# Shaping a minibinder for a PadR family regulator

How can a small helical protein grip a surface that mixes exposed tyrosines, a methionine and a proline with a run of arginines? Rings and nonpolar side chains generally favor close packing, while charged groups need partners or water. That is the problem posed by this site on a PadR family transcriptional regulator from Corynebacterium.

Target sequence: MGKRPPFDDGSVPDVALAILLSLGEPRHGYSIMQYLQENTEGALTLGPASAYTTLKKLNEAGFIEEVESDSRRRLYRITESGAVVAERNVTKRRQFIAWAEQLLQEVQQ

Starting binder, 74 residues: MSEDDRAYEDQKRAARREAEGALAALRRSGSGEPPPEIVNVVEAGYHTLNEPVEPPRSAAELERQLLRLLRRLQ

A model of the two together, with the target as the first chain:
């Protein structure tokens, strides 16, 4: 059997989704980390090893691609399939929250 | 210094901290096999530098890679 691509069921964890959403414009890896820290108030803080692993998986899945601007720094951009999967994952989470909020009221009563 | 340059230097500092922790953990492990999580730290560090690195064949080789990486991240 060959290797399965990452995220082959179309579901991505929060960190991967956040990286995809940070790429409304192309970014260097270091800029992605900074963007997430600033725009989530530190809730999604990534170290270099975690960021590298996630970027590698997203690239292998075809959701992002490297666009080298010079030999010292790697630039990433979201692909068409990456944008589709990001939208689907946001929609799934919105649906889950709507369902969960109804049930949470029952638990709190 | 530009915002991009500052962010890059911050990433190098974070990579150095992770590599320092990984070196200490590797020395505590006592295993001859390169632990995958520490290999990932080395790969991420060299990725930050935009430089290649070969997979290590042993914990001893991994330690040498970590020491070289720490020198490069100064």
């Amino acid at each position: 059997m060959g290797k399965r691509p990452p995220f082959d069921d179309g579901s991505v964890p929060d960190v991967a989704l956040a990286i995809l959403l940070s790429l409304g414009e192309p970014r260097h890896g270091y800029s992605i980390m900074q963007y997430l820290q600033e725009n989530t108030e530190g809730a999604l803080t990534l170290g270099p090893a975690s960021a590298y692993t996630t970027l590698k998986k997203l690239n292998e899945a075809g959701f992002i691609e490297e666009v080298e601007s010079d030999s010292r720094r790697r630039l990433y951009r979201i692909t068409e399939s990456g944008a589709v999967v990001a939208e689907r994952n946001v929609t799934k989470r919105r649906q889950f929250i709507a369902w969960a909020e109804q049930l949470l009221q029952e638990v709190q009563q | 210094m530009s915002e991009d340059d500052r962010a890059y230097e911050d990433q190098k500092r974070a990579a150095r901290r992770e590599a320092e922790g990984a070196l200490a953990a590797l020395r505590r492990s006592g295993s001859g096999e390169p632990p995958p999580e520490i290999v990932n730290v080395v790969e991420a560090g060299y990725h930050t530098l935009n430089e290649p690195v070969e997979p290590p064949r042993s914990a001893a080789e991994l330690e040498r890679q970590l020491l070289r990486l720490l020198r490069r991240l100064q």

All structures and binding effects described here are computed, not measured. Each trial alters the parent sequence, meaning the best design so far, and is compared with it.

## Trial 1: Q11Y, V41F and E43M

For this variant, the predicted strength of binding shrinks sharply. In the parent, Q11 on the binder's first helix rests against target Y30 and M33. On the second helix, V41 grazes target A49 and E43 lies against target Y52. The variant has no reliable binding pose, and the three substitutions cannot be judged separately.

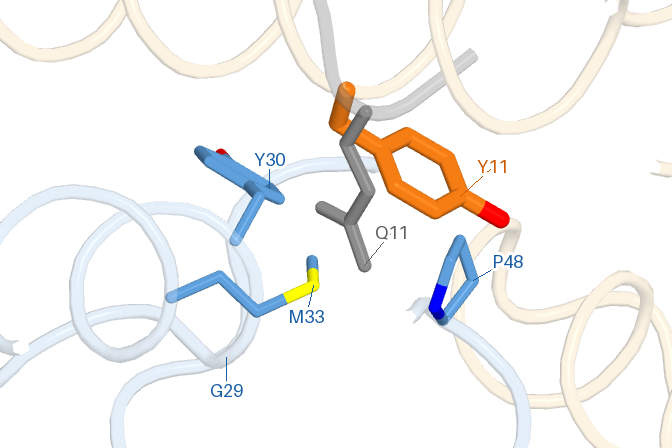
Q11Y near target Y30, M33 and P48, with the old side chain gray, the new one orange and target residues blue. The close-ups each come from a single predicted structure, whose polar contacts are dashed; only those that persist from model to model count as bonds in the text.

## Trial 2: E18R and A44V

Applied to this binder, E18R with A44V is predicted to be highly detrimental. First-helix E18 lies against target G47 and P48 and hydrogen bonds to the backbone of target A49. Second-helix A44 sits against target A49 and Y52. Either charge reversal or added bulk could explain why no dependable complex emerges.

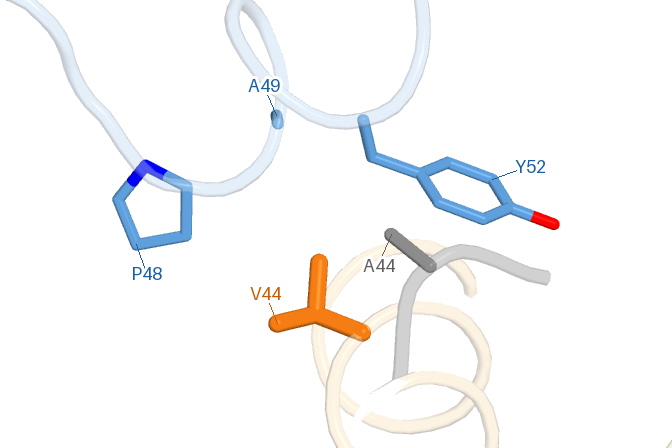
A44V beside target P48, A49 and Y52.

## Trial 3: E3D and D4A

According to the structural model, E3D with D4A leaves binding essentially unaffected. Near the binder's N-terminus, position 3 gives up a faint contact with target Q34. Position 4 goes from resting on target Y30 to brushing Y30 and R73. Neither original contact appears essential, and the parent stays.

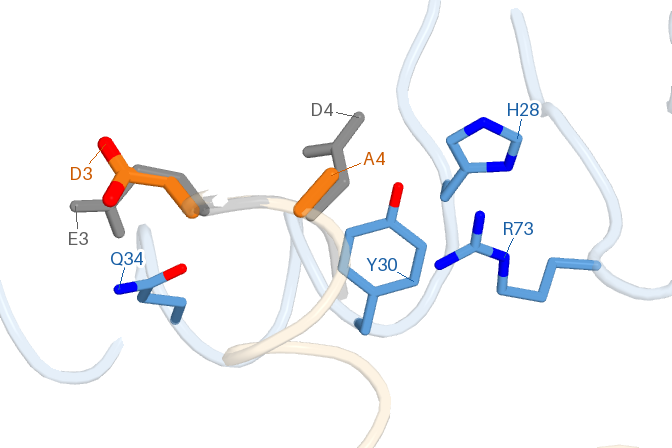
E3D and D4A with target H28, Y30, Q34 and R73.

## Trial 4: E18F and L49D

Benchmarked against the parent sequence, this variant ranks far lower for predicted binding, with no convincing pose. Phenylalanine cannot make the hydrogen bond from binder E18 to target A49. Binder L49 has no lasting target contact, but a charge there might disturb the second helix.

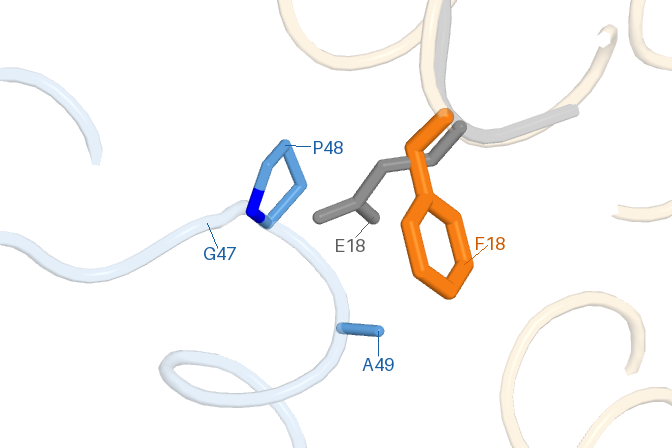
E18F laid onto the parent's pose, beside target G47, P48 and A49.

## Trial 5: Q11P and N40Q

For this pair, the computed strength of binding falls steeply, leaving no trustworthy pose. Second-helix N40 only skims target A49, Y52 and T53. Proline is the likelier culprit, since it could distort the first helix where Q11 meets target Y30 and M33, but neither change is isolated.

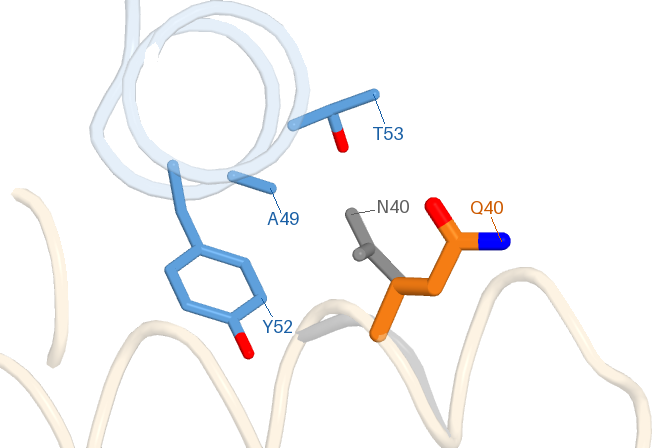
N40Q laid onto the parent's pose, near target A49, Y52 and T53.

## Trial 6: E18A

E18A is predicted to be severely detrimental to binding. This single change is enough to lose a credible pose. Alanine suits a helix and adds no bulk, so the likely cause is what it removes: glutamate's reach across target G47 and P48, and its hydrogen bond to the A49 backbone.

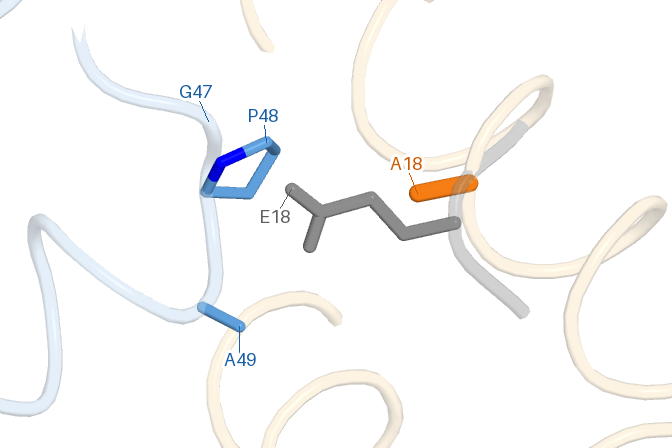
E18A facing target G47, P48 and A49.

## Trial 7: A7S and E18L

According to the model, A7S with E18L greatly decreases binding, and placement becomes uncertain. Serine adds polarity where binder A7 meets target Y30. Leucine offers nonpolar surface at position 18 but, like alanine, has no side-chain hydrogen bond for target A49.

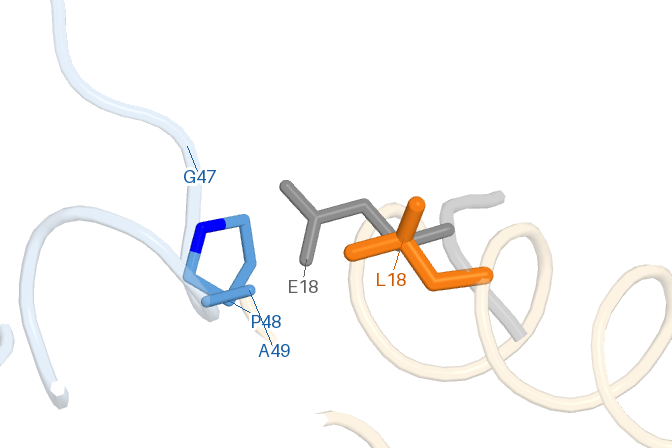
E18L facing target G47, P48 and A49.

## Trial 8: D4N

Against the parent, D4N ranks about equally for predicted binding and is not adopted. Asparagine lies against target Y30 just as aspartate does, suggesting that the negative charge is dispensable here.

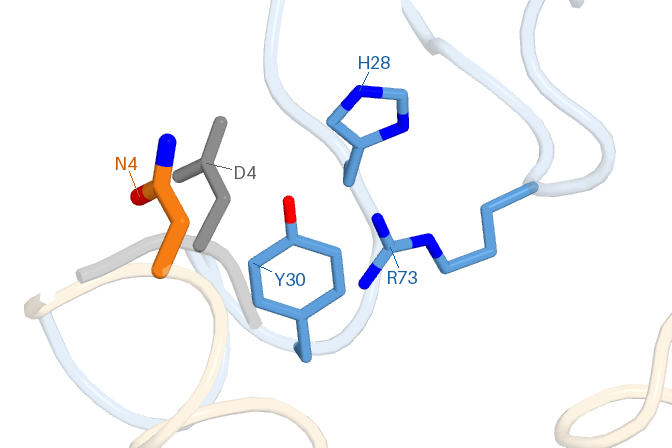
D4N near target H28, Y30 and R73.

## Trial 9: D10R and H47D

For this variant, the predicted strength of binding grows. First-helix D10 has no stable target contact, whereas R10 reaches far enough to hydrogen bond with target Q34. On the second helix, H47 lies against target Y52 and R74 and hydrogen bonds to Y76. D47 gives up that bond, keeps the Y52 contact and forms a salt bridge with R74.

Either new interaction could account for the gain. Both substitutions enter the parent sequence.

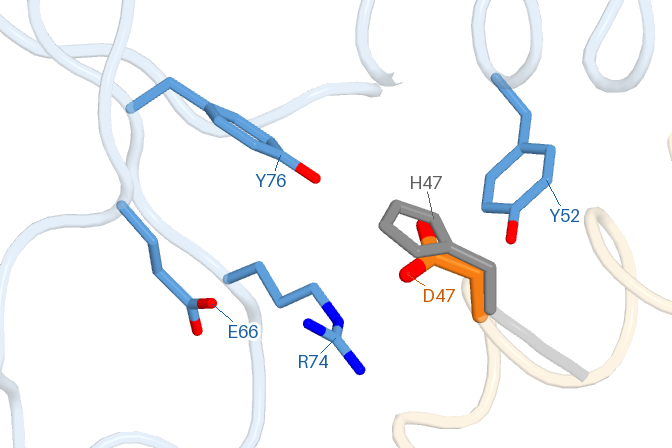
H47D among target Y52, E66, R74 and Y76.

## Trial 10: Y8Q

Applied to the new parent, Y8Q is predicted to be detrimental. First-helix Y8 contacts both target Y30 and R73, while glutamine keeps only Y30. The salt bridge between binder D5 and target R73 also disappears, so the ring may help hold that arginine in place.

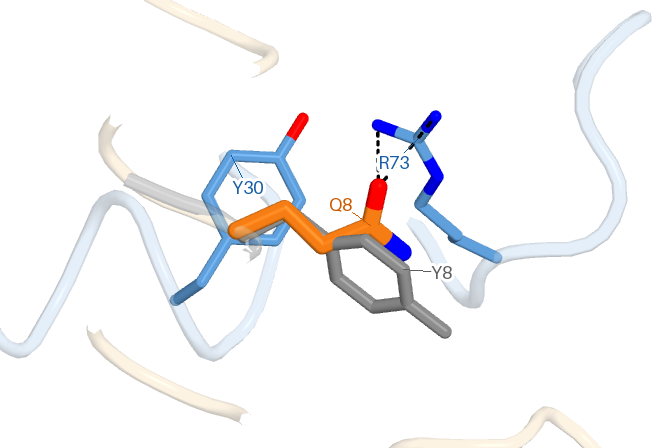
Y8Q beside target Y30 and R73.

## Trial 11: E3R

According to the structural model, E3R decreases binding. Binder E3 only grazes target Q34, while arginine forms a salt bridge with target E38. That looks attractive, and the contacts do not explain the decline.

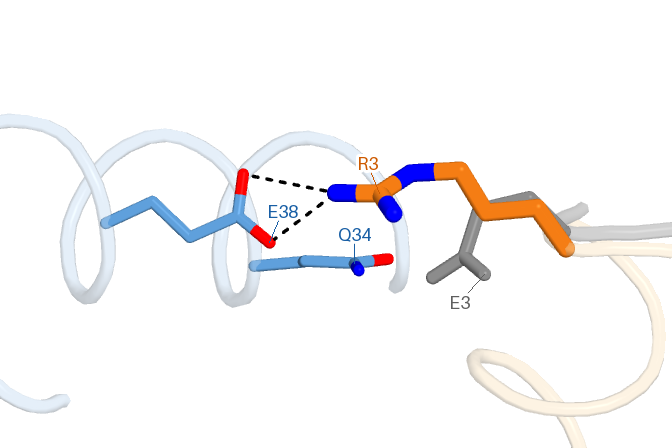
E3R near target Q34 and E38.

## Trial 12: N50E

Compared with the parent, N50E ranks far lower for predicted binding and yields no reliable pose. N50, in the loop after the binder's second helix, nestles against target R72 and hydrogen bonds to its backbone. Glutamate might seem suited to nearby arginines, but it is longer and lacks asparagine's hydrogen-bond donor, which may spoil the fit.

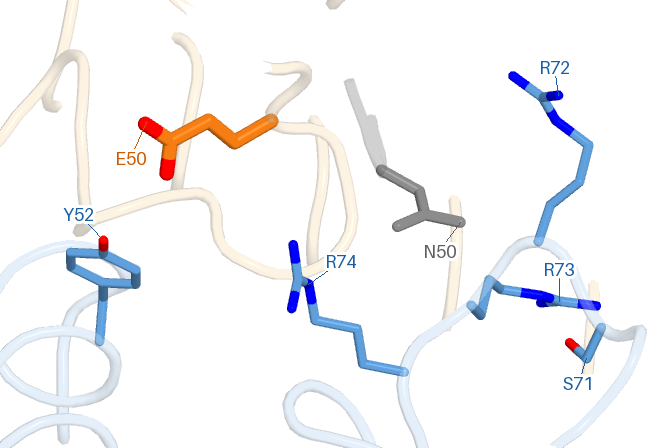
N50E laid onto the parent's pose, near target S71, R72, R73 and R74.

## Trial 13: N50G

For the N50G variant, the computed strength of binding shrinks. Glycine loses the hydrogen bond and keeps only a glancing contact with target R72. The drop is milder than with glutamate, perhaps because glycine brings no ill-fitting side chain.

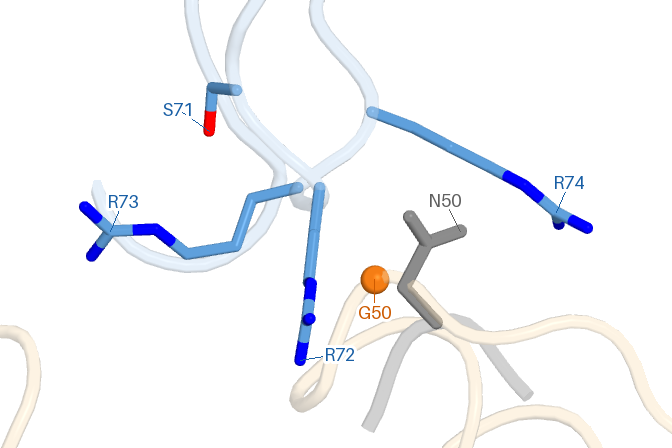
N50G beside target S71, R72, R73 and R74.

## Trial 14: N40E, E43Q and N50G

Together, N40E, E43Q and N50G are predicted to be strongly detrimental, with no convincing pose. Besides trimming the binder's loop contact, they add a charge near target A49, Y52 and T53 and remove one beside Y52. The loss exceeds that of N50G alone, implicating one or both helix changes in this combination.

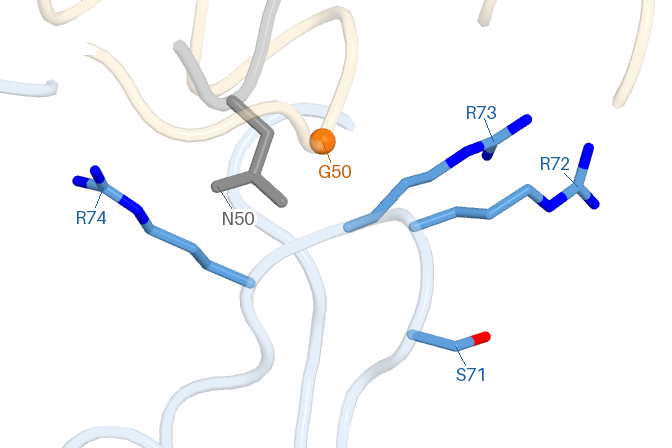
N50G from this combination, with target S71, R72, R73 and R74.

## Trial 15: Q11F

According to the model, Q11F increases binding. In this parent, binder Q11 contacts target Y30 and M33 and hydrogen bonds to the Y30 backbone. Phenylalanine sacrifices that bond but retains both contacts and extends to target P48. Covering this largely nonpolar patch with a ring appears to repay the loss, and F11 joins the parent sequence.

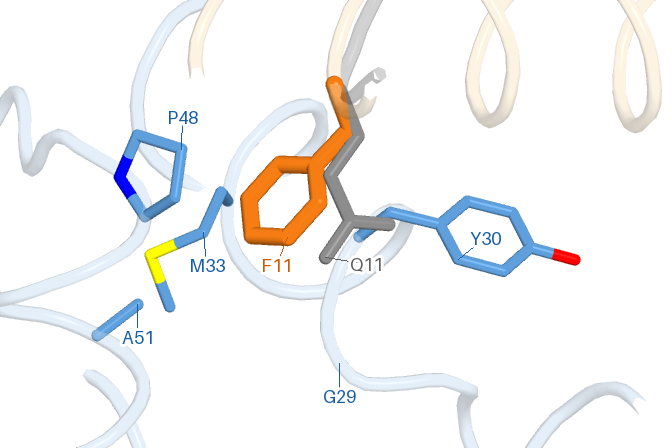
Q11F among target G29, Y30, M33, P48 and A51.

## Trial 16: E18I

Benchmarked against the updated parent, E18I ranks far lower for predicted binding, without a dependable pose. Isoleucine cannot replace the hydrogen bond to target A49. Every replacement tried at binder position 18 lacks a side-chain acceptor, which suggests that glutamate's carboxylate anchors the helix.

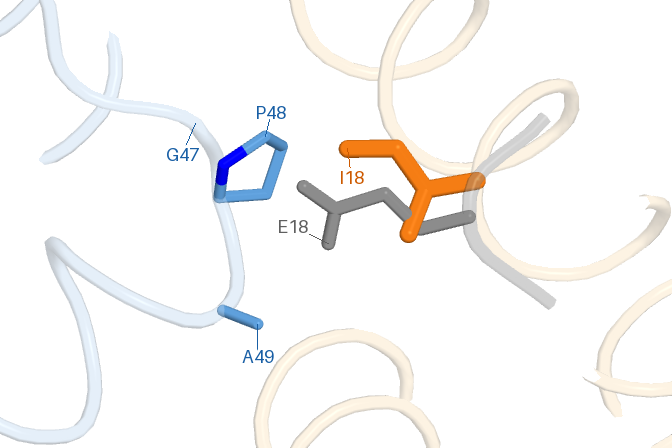
E18I facing target G47, P48 and A49.

## Trial 17: A7F, F11I and A44D

For this variant, the predicted strength of binding drops sharply, and no pose is trustworthy. A7F adds a large ring beside target Y30, F11I removes the ring spanning target Y30, M33 and P48, and A44D puts a charge against target A49 and Y52. Any of these could be responsible.

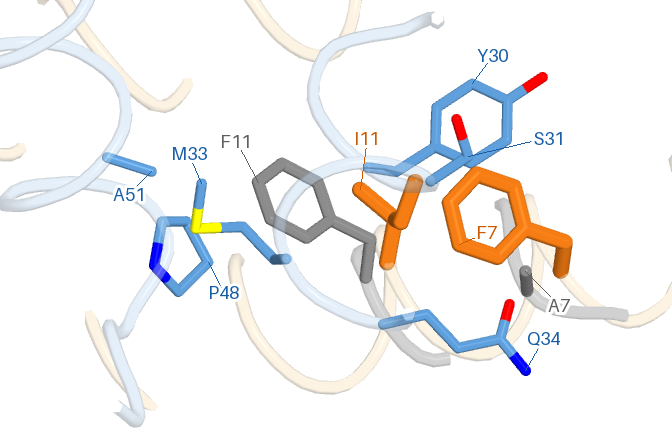
A7F and F11I laid onto the parent's pose, near target Y30, M33, Q34 and P48.

## Trial 18: Y8F and V41F

Y8F with V41F is predicted to be very detrimental, again leaving placement uncertain. Y8F removes only a hydroxyl from the ring contacting target Y30 and R73, while V41F adds considerable bulk near target A49. V41F also appears in trial 1, making crowding a plausible but unproven explanation.

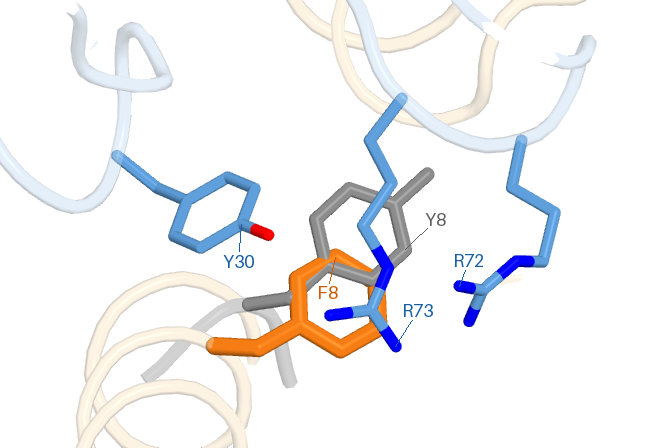
Y8F beside target Y30, R72 and R73.

## Trial 19: A7I, N40E and N50G

According to the structural model, A7I with N40E and N50G increases binding, and all three are kept. Binder I7 retains alanine's contact with target Y30 and adds Q34, although binder E3 loses a hydrogen bond it makes to Q34 in this parent. E40, like N40, only skims target A49, Y52 and T53. G50 gives up a hydrogen bond to the target S71 backbone and merely brushes R72.

Isoleucine's wider contact is a plausible source of the gain, especially as N50G alone lowers predicted binding in an earlier parent, but no variant isolates it.

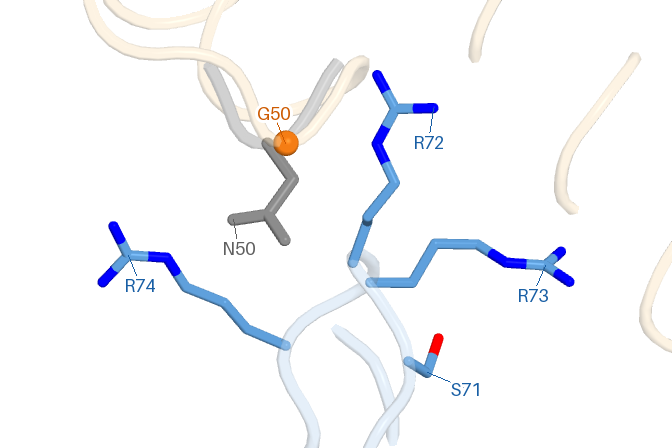
N50G from this combination, near target S71, R72, R73 and R74.

## What this target wants from a binder

The best design carries A7I, D10R, Q11F, N40E, H47D and N50G. Its predicted binding is far better than the starting binder's, and its modelled interface is confident.

Final sequence: MSEDDRIYERFKRAARREAEGALAALRRSGSGEPPPEIVEVVEAGYDTLGEPVEPPRSAAELERQLLRLLRRLQ

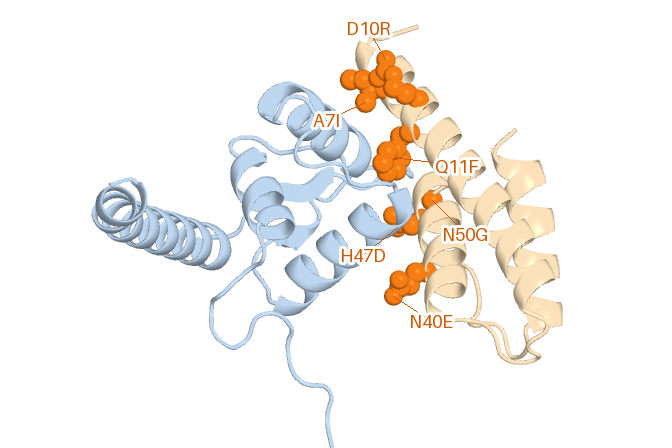
The final complex, with the target pale blue, the binder pale orange and side chains that differ from the start as orange spheres.

On the binder's first helix, the predictions favor glutamate at 18 to hydrogen bond with the target A49 backbone, phenylalanine at 11 to cover target Y30, M33 and P48, and tyrosine at 8 against target Y30 and R73. Binder A14 and A15 also sit against P48. I7 and R10 both reach target Q34, though each is supported only in combination.

On the second helix, the favored design keeps E43 and a small A44 against target Y52. Acidic side chains meet the target's arginines: binder D4 and D5 pair with R73, D47 with R74, and loop residue E51 with R72. Even so, position 4 tolerates a neutral residue.

The predictions argue against replacing binder E18, swapping the ring at 8 for glutamine, or placing arginine at 3 or glutamate at 50. Proline at 11 and larger side chains at 41 or 44 also warrant caution, although they appear only alongside other substitutions.